# Editing a minibinder against a Terrabacteria ATP-binding protein

The target is an ATP-binding protein from the Terrabacteria group.

Target sequence: MAQDRITLTVPSRPEYAKTVRMTAAAIVSRTSLPYDEVDDIRIAAEELFVYACDHSPHEGEVEVEFLIDESNVQIRATLGDAARVADEDAERRAAYATFILGAVCDHFEMSSDDRGTHLTVIKNLPEDQGATESNDGEG

Starting binder: QRPFKSEDSEKVKEALKELIRLLREIAKGDFSDEKEERVEELLEILFGSEEERDYFKEHRLERFALQ

Predicted structure:
């Protein structure tokens, strides 16, 4: 099971949100996701990136990874060690982002480790049709 | 602290899913009076004030259109 990984590093400024959105659309347009779910990924990528910008140093960068295999598409934004507390407008945007990500993705989580704070969303790919009967009998 | 009128998170998620689907259809040119009415209903379900609806429209709706 091969996982493709595409990494995009952009300045942490919202004016690059369109670049992230377009990259996400291009990457996932070749998956088995229906068109509306590809659009869900575009929405998620942009919300994730803007969230990351709001919580990153103004002169920093955001690393966005796209991880794709037969089971799902994952998007991961990494804020690094220098994540900052968002201002009032950014907190308002973050609150909306959390609900939107929950509505368009199958899974959303935030985590932290020694590399920084990570925001991860997962969109599951559709199952194959018509092949469930098979039977080897064991795995 | 909640950005939406309802405290029922599942109701909010379902309303957002439907809203996003309708806006996507409209952006593709598949629109009708019924769809526009439903969009208004969903915005009223989601937001308790005109100020909050306007904030959401100004900062989020363009992202839901196909580009």

Every structure and outcome here is a computed view of the interface, not a laboratory measurement.

## R24A, R63Y and L66V

In the starting binder, Arg24 forms salt bridges with target Asp39 and Asp40, Arg63 pairs with target Glu46 and Glu47, and Leu66 rests on target Asp39. The edits seem unfavorable to predicted binding. The mutant cannot be docked with confidence, plausibly because two acidic patches lose their arginines at once.

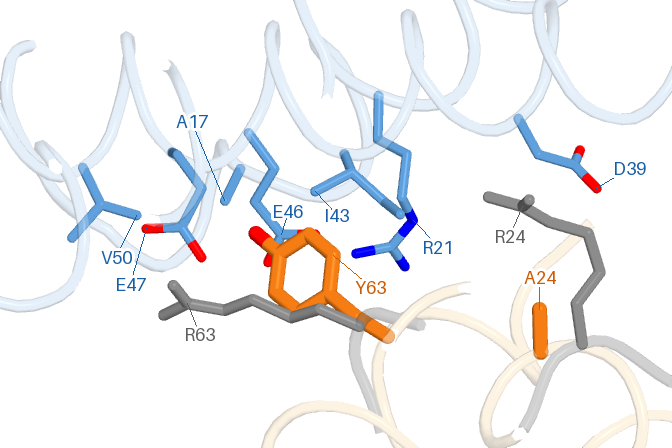
R63Y and R24A laid onto the earlier pose, with old side chains gray, new ones orange and target residues, including Asp39, Glu46 and Glu47, blue. Throughout, dashed lines are the polar contacts of just the one model drawn; some don't hold up in repeat predictions, and the text doesn't count them.

## F56L and R63G

Binder Phe56 lies against target Tyr96, while Arg63 bridges the target's two glutamates. Predicted affinity worsens sharply, so the starting design stays. No reliable pose emerges. Glycine removes the charge and may loosen the third helix, though the lost ring could matter too.

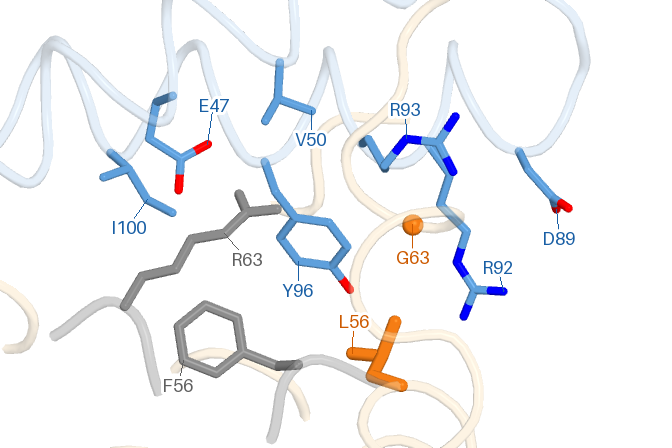
F56L and R63G laid onto the earlier pose, near target Glu47 and Tyr96.

## S9P, K13R and Y55F

Binder Ser9 grazes target Phe99, Lys13 touches target Gly102, and Tyr55 lies on target Arg92 and Tyr96. Modelled binding improves greatly, making this the best design so far.

The binder shifts. Its Arg13 pairs with target Asp36 and Asp40, and its Lys17 also engages Asp36. Binder Phe55 spreads across target Asp89, Arg92, Arg93 and Tyr96, while Pro9 makes no lasting contact. Better charge pairing and broader ring packing probably contribute, but their shares cannot be separated.

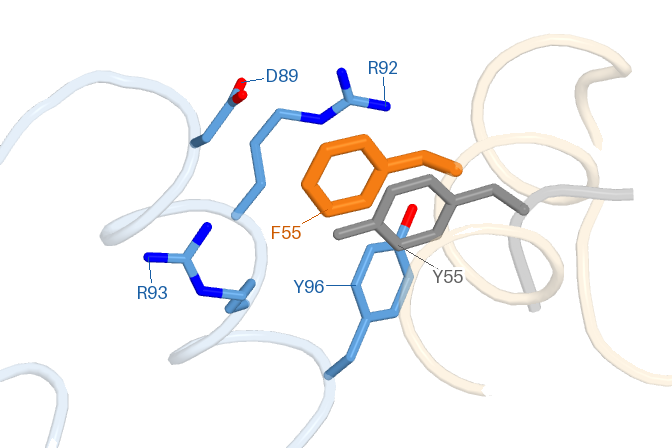
Y55F among target Asp89, Arg92, Arg93 and Tyr96.

## F55Y and R63Y

These edits return a hydroxyl to the binder's well-packed Phe55 and replace Arg63, which touches target Glu46, Glu47 and Val50. Computed binding moves steeply downward. Binder Tyr55 loses target Asp89, and Tyr63 keeps only target Val50. The missing salt bridges are a likely cause, perhaps compounded by the hydroxyl.

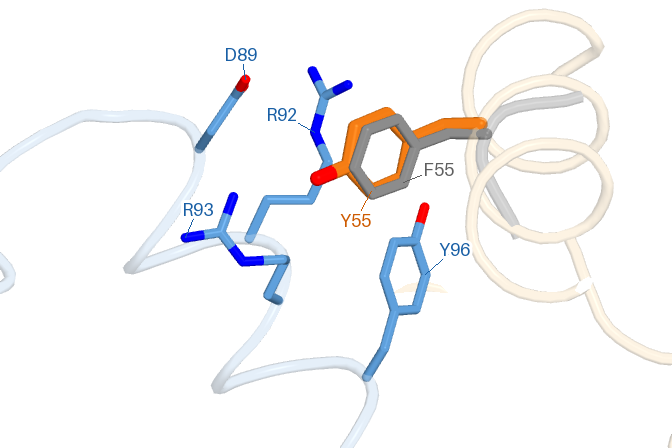
F55Y beside target Asp89, Arg92, Arg93 and Tyr96.

## L16T, F47L and E52R

Binder Leu16 and Phe47 together cover target Tyr96, Phe99 and Ile100, and the backbone of binder Glu52 hydrogen-bonds to that tyrosine. In this mutant the predicted interaction is much weaker, with no dependable pose. Reduced hydrophobic cover may be responsible, as may a new positive charge near the target's arginines.

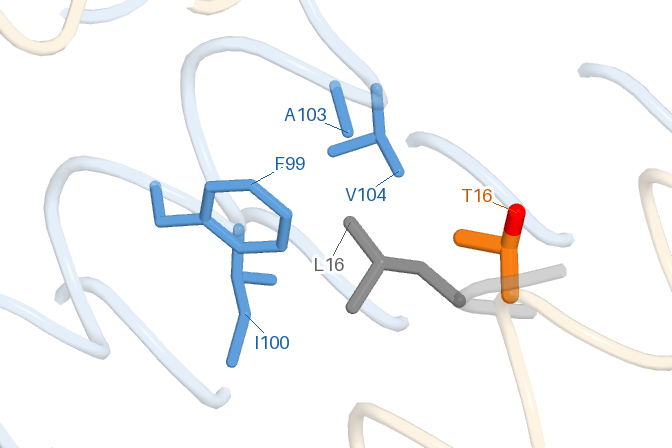
L16T with target Phe99, Ile100, Ala103 and Val104.

## L16V, E52D and H59D

Binder Leu16 sits on target Phe99 and Ile100, Glu52 bonds through its backbone to target Tyr96, and His59 leans on target Arg93. The prediction is improved binding, and all three edits are carried forward.

Binder Val16 keeps both hydrophobic partners, Asp52 hydrogen-bonds to target Tyr96, and Asp59 adds a salt bridge to target Arg93. An acid facing that arginine is an attractive explanation, although it is never tested alone.

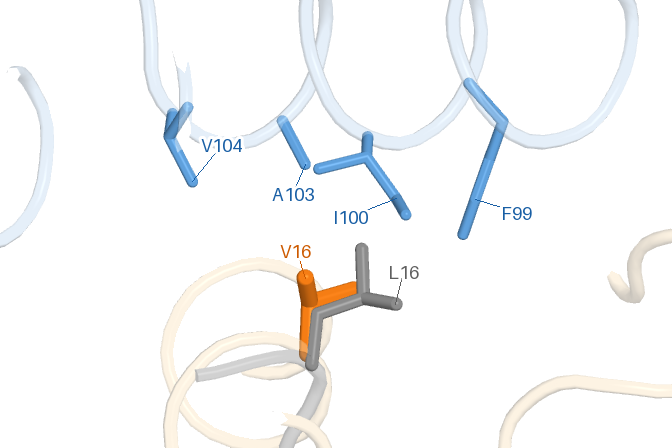
L16V against target Phe99 and Ile100.

## F55L, F56L and Q67N

Binder Phe55 and Phe56 both contact target Tyr96, and Gln67 hydrogen-bonds to target Arg21 and Glu46. Placed in the best design so far, the edits appear strongly unfavorable to modelled binding. Both leucines still reach the tyrosine, but Leu55 loses target Asp89 and Leu56 loses target Ile100. Binder Asn67 turns to the target backbone at Pro14 and Lys18. Leucines probably fill this surface less well than rings.

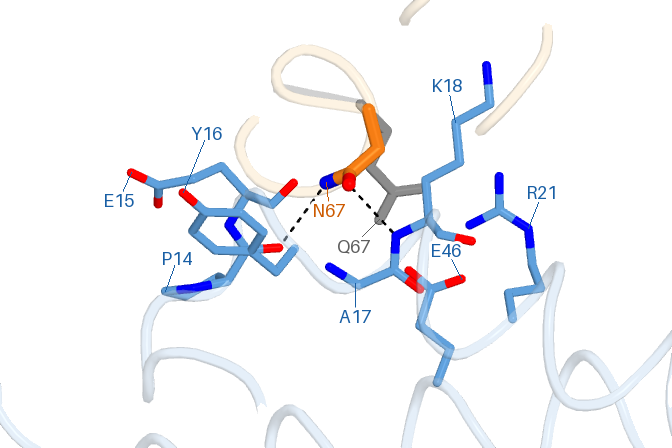
Q67N near target Pro14, Lys18, Arg21 and Glu46.

## L46I, E51Q and R60S

Binder Leu46 touches target Phe99, while Glu51 and Arg60 pair with target Arg92 and Glu47, respectively. Expected affinity worsens. Binder Ile46 retains its contact, but Gln51 and Ser60 hold nothing consistently, which points to the two lost salt bridges.

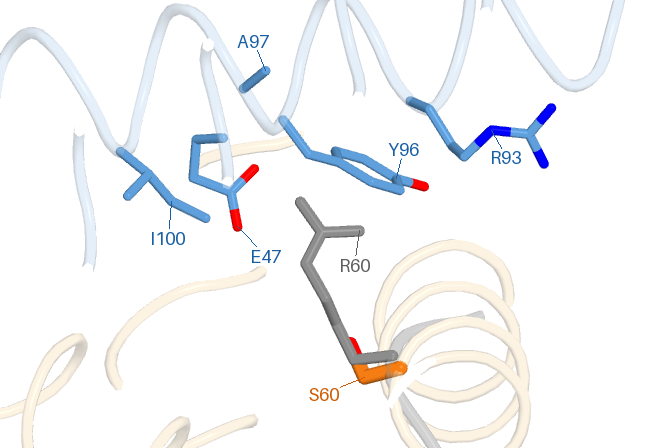
R60S with target Glu47, Arg93 and Ile100.

## R13Y and E51D

Binder Arg13 bridges target Asp36 and Asp40, and Glu51 pairs with target Arg92. Predicted binding stays about the same, and the edits are not kept. Binder Tyr13 hydrogen-bonds to target Asp40 and packs against target Val104, while Asp51 preserves its salt bridge. The ring's contacts may offset the lost charge.

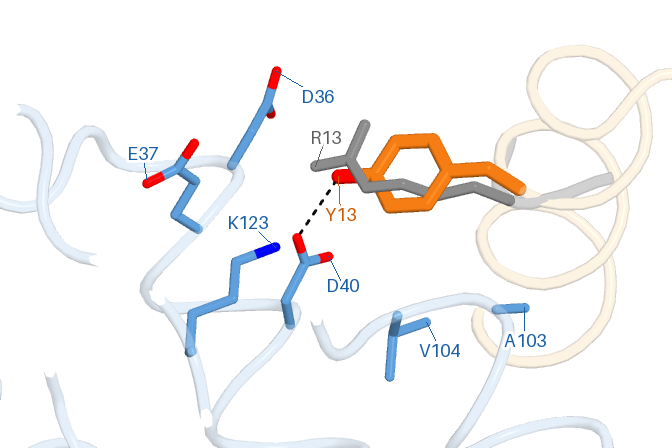
R13Y near target Asp36, Asp40 and Val104.

## D8P and R60I

Binder Asp8 lies in a loop without a regular target partner, whereas Arg60 pairs with target Glu47. Modelled binding falls a long way. Neither new residue engages the target, and binder Arg24 loses its bridge to target Glu46. Removing Arg60 is the likelier cause, though proline could also strain the loop.

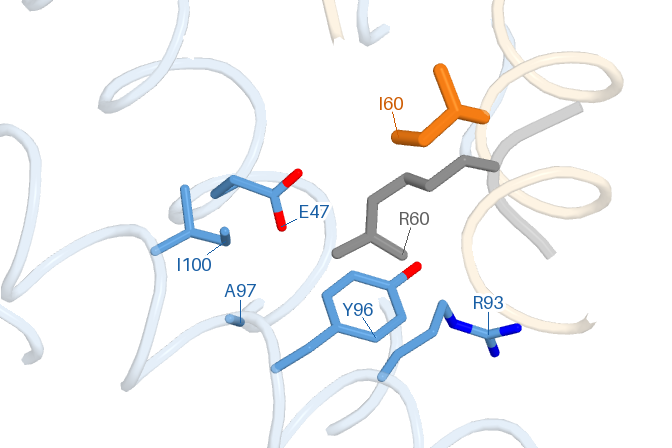
R60I with target Glu47, Tyr96 and Ile100.

## K17A, R63Q and F64W

Binder Lys17 bridges target Asp36, Asp39 and Asp40, Arg63 bridges target Glu46 and Glu47, and Phe64 just brushes target Glu46. The mutant's computed interaction is greatly weakened. All three replacements make only glancing contact, and binder Arg13 loses its salt bridges too. Much of the target's acidic surface is left unpaired, which probably explains the drop.

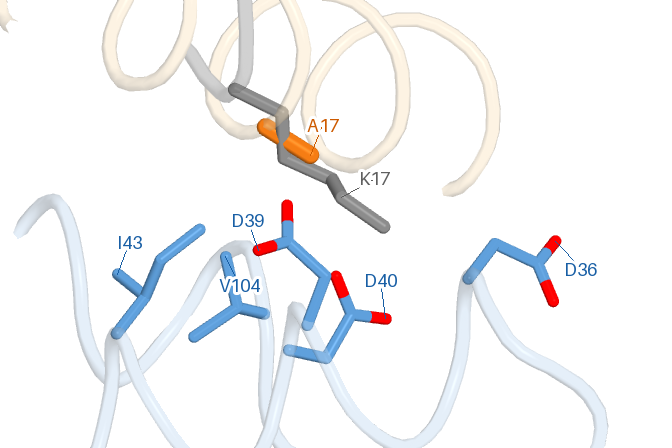
K17A facing target Asp36, Asp39, Asp40 and Ile43.

## E14R, R60T and Q67E

Binder Glu14 has no stable contact, Arg60 pairs with target Glu47, and Gln67 hydrogen-bonds to target Arg21 and Glu46. The model gives severely impaired binding. Binder Arg14 and Thr60 find no partner. Its Glu67 gains a bridge to target Arg21 but sits near the like-charged Glu46, so repulsion may add to the cost of losing Arg60.

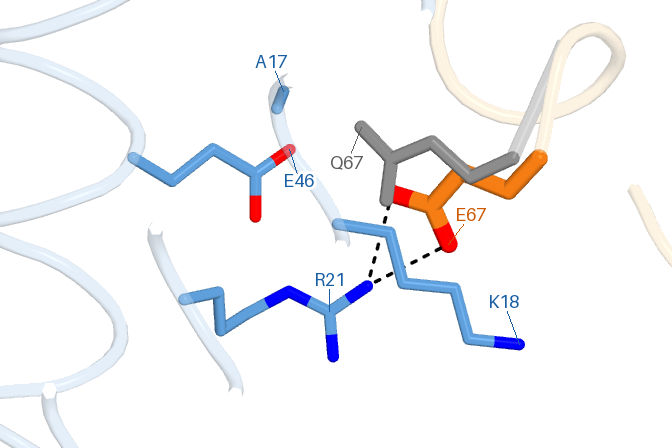
Q67E beside target Lys18, Arg21 and Glu46.

## F4W, D59W and R60W

Binder Phe4 rests on target Phe99, while Asp59 and Arg60 pair with target Arg93 and Glu47. The three tryptophans seem highly unfavorable to predicted binding. Binder Trp59 does pack against target Arg93, Tyr96 and Ile100, but Trp4 disengages and Trp60 only skims target Glu47. Added bulk apparently fails to make up for the lost charge pairs.

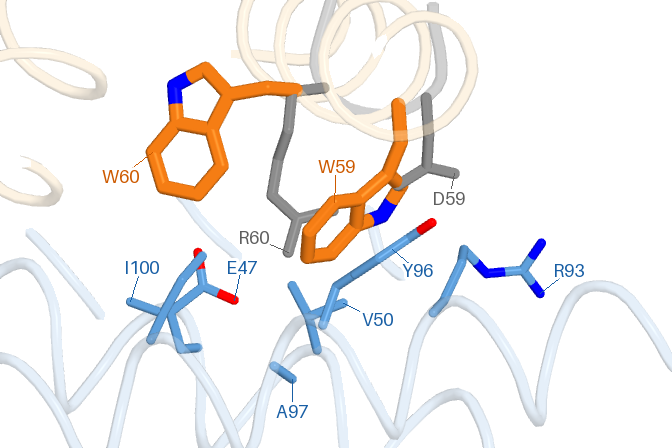
D59W and R60W among target Glu47, Arg93, Tyr96 and Ile100.

## K17E, E51Q and F56H

Binder Lys17 sits among the target's aspartates, Glu51 pairs with target Arg92, and Phe56 covers target Tyr96 and Ile100. Predicted affinity is far worse, and the binder has no convincing placement. A glutamate facing three aspartates should be repelled, although the other edits may contribute.

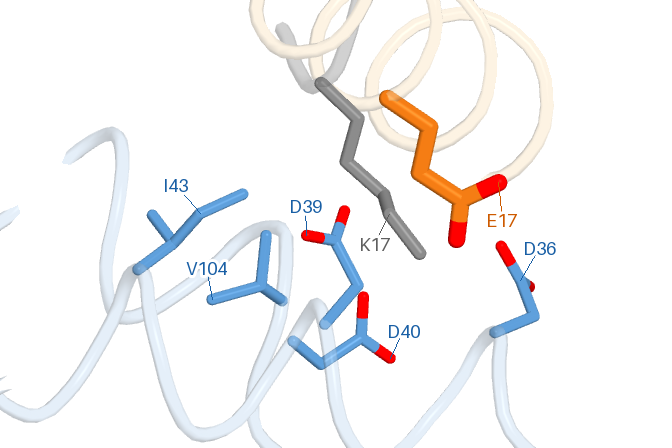
K17E laid onto the earlier pose, by target Asp36, Asp39 and Asp40.

## P3R and V12T

Binder Pro3 makes no persistent contact, and Val12 touches target Phe99. Computed binding improves, and this becomes the best design so far. Binder Thr12 keeps that contact, while Arg3 sits near the like-charged target Arg92, so neither readily explains the gain. It may be indirect, since binder Phe4 and Asp52 gain packing against target Ala95 and Tyr96, respectively.

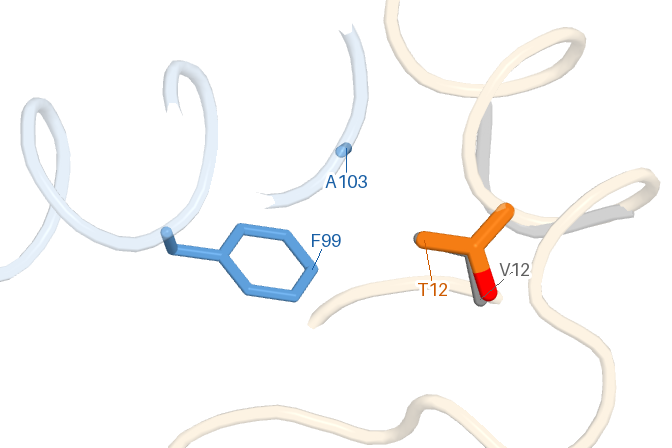
V12T beside target Phe99 and Ala103.

## F4I and R63M

Binder Phe4 now spans target Ala95, Tyr96 and Phe99, and Arg63 still bridges target Glu46 and Glu47. Modelled binding moves sharply downward. Binder Ile4 loses hold of the target, and Met63 retains only target Val50. Methionine offers a long side chain without the charge, which probably hurts, as may losing the ring.

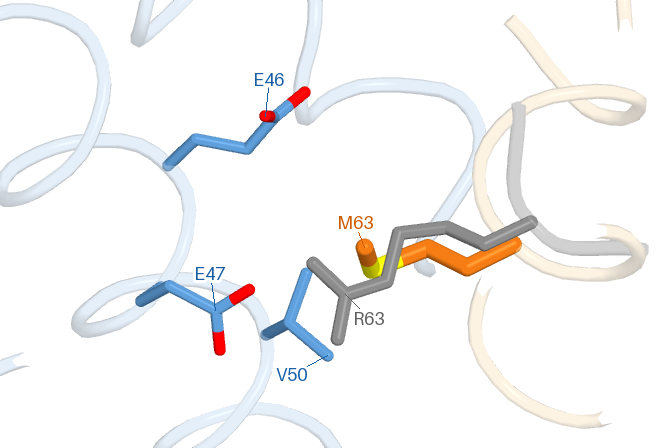
R63M with target Glu46, Glu47 and Val50.

## R3T and R63Q

Binder Arg3 lies near target Arg92, and Arg63 pairs with target Glu46 and Glu47. The predicted interaction is weakened in this mutant. Binder Thr3 removes the like-charge pairing, but Asp52 loses its bridge to target Arg92. Binder Gln63 keeps target Val50 and hydrogen-bonds to Glu46, probably a poor exchange for the salt bridges.

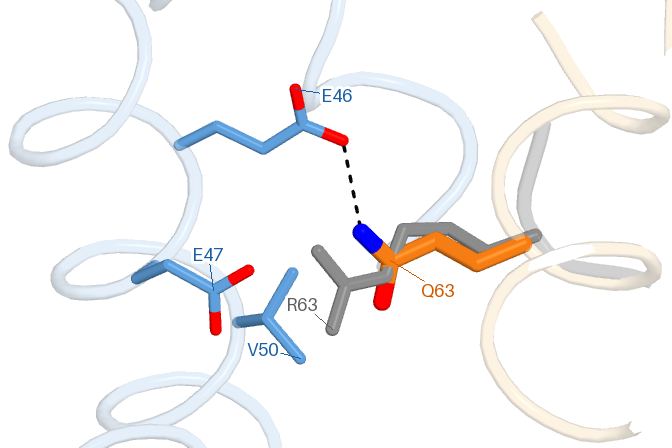
R63Q with target Glu46, Glu47 and Val50.

## The best design and what the target wants

The overall best design is the P3R and V12T mutant, which also carries S9P, K13R, L16V, E52D, Y55F and H59D. It is predicted to bind far better than the start, with a confidently modelled interface.

Final sequence: QRRFKSEDPEKTREAVKELIRLLREIAKGDFSDEKEERVEELLEILFGSEEDRDFFKEDRLERFALQ

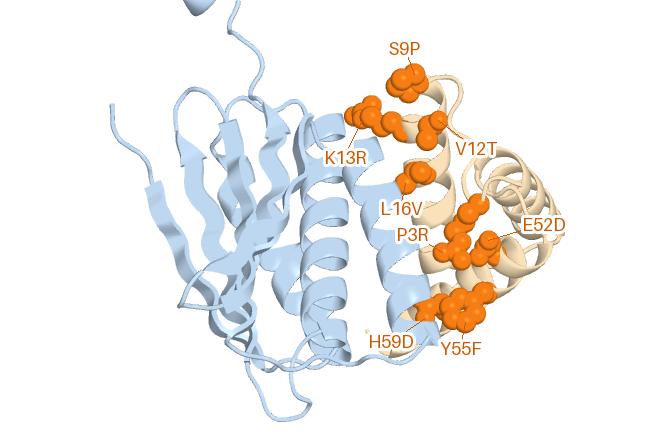
The final complex, with the target pale blue, the binder pale orange and side chains that differ from the start as orange spheres.

The predictions favor positive charge against the target's two acidic patches. Binder Lys17 and Arg13 serve the cluster of target Asp36, Asp39 and Asp40, although tyrosine appears tolerable at position 13. Binder Arg24, Arg60 and Arg63 serve the Glu46 and Glu47 patch. Every mutant replacing Lys17, Arg60 or Arg63 fares worse, though always in company with other edits. Opposite target Arg92 and Arg93 the preference reverses, favoring acids at binder positions 51, 52 and 59.

Around target Tyr96, Phe99 and Ile100, the predictions favor phenylalanines at binder positions 4, 47, 55 and 56, with a modest hydrophobic residue such as valine at 16. At the binder's tip, neutral Gln67 suits the opposite charges of target Arg21 and Glu46. On this computed evidence, the things to avoid are trading those rings for aliphatic side chains, neutralizing or reversing the key charges, and substituting bulk for a salt bridge.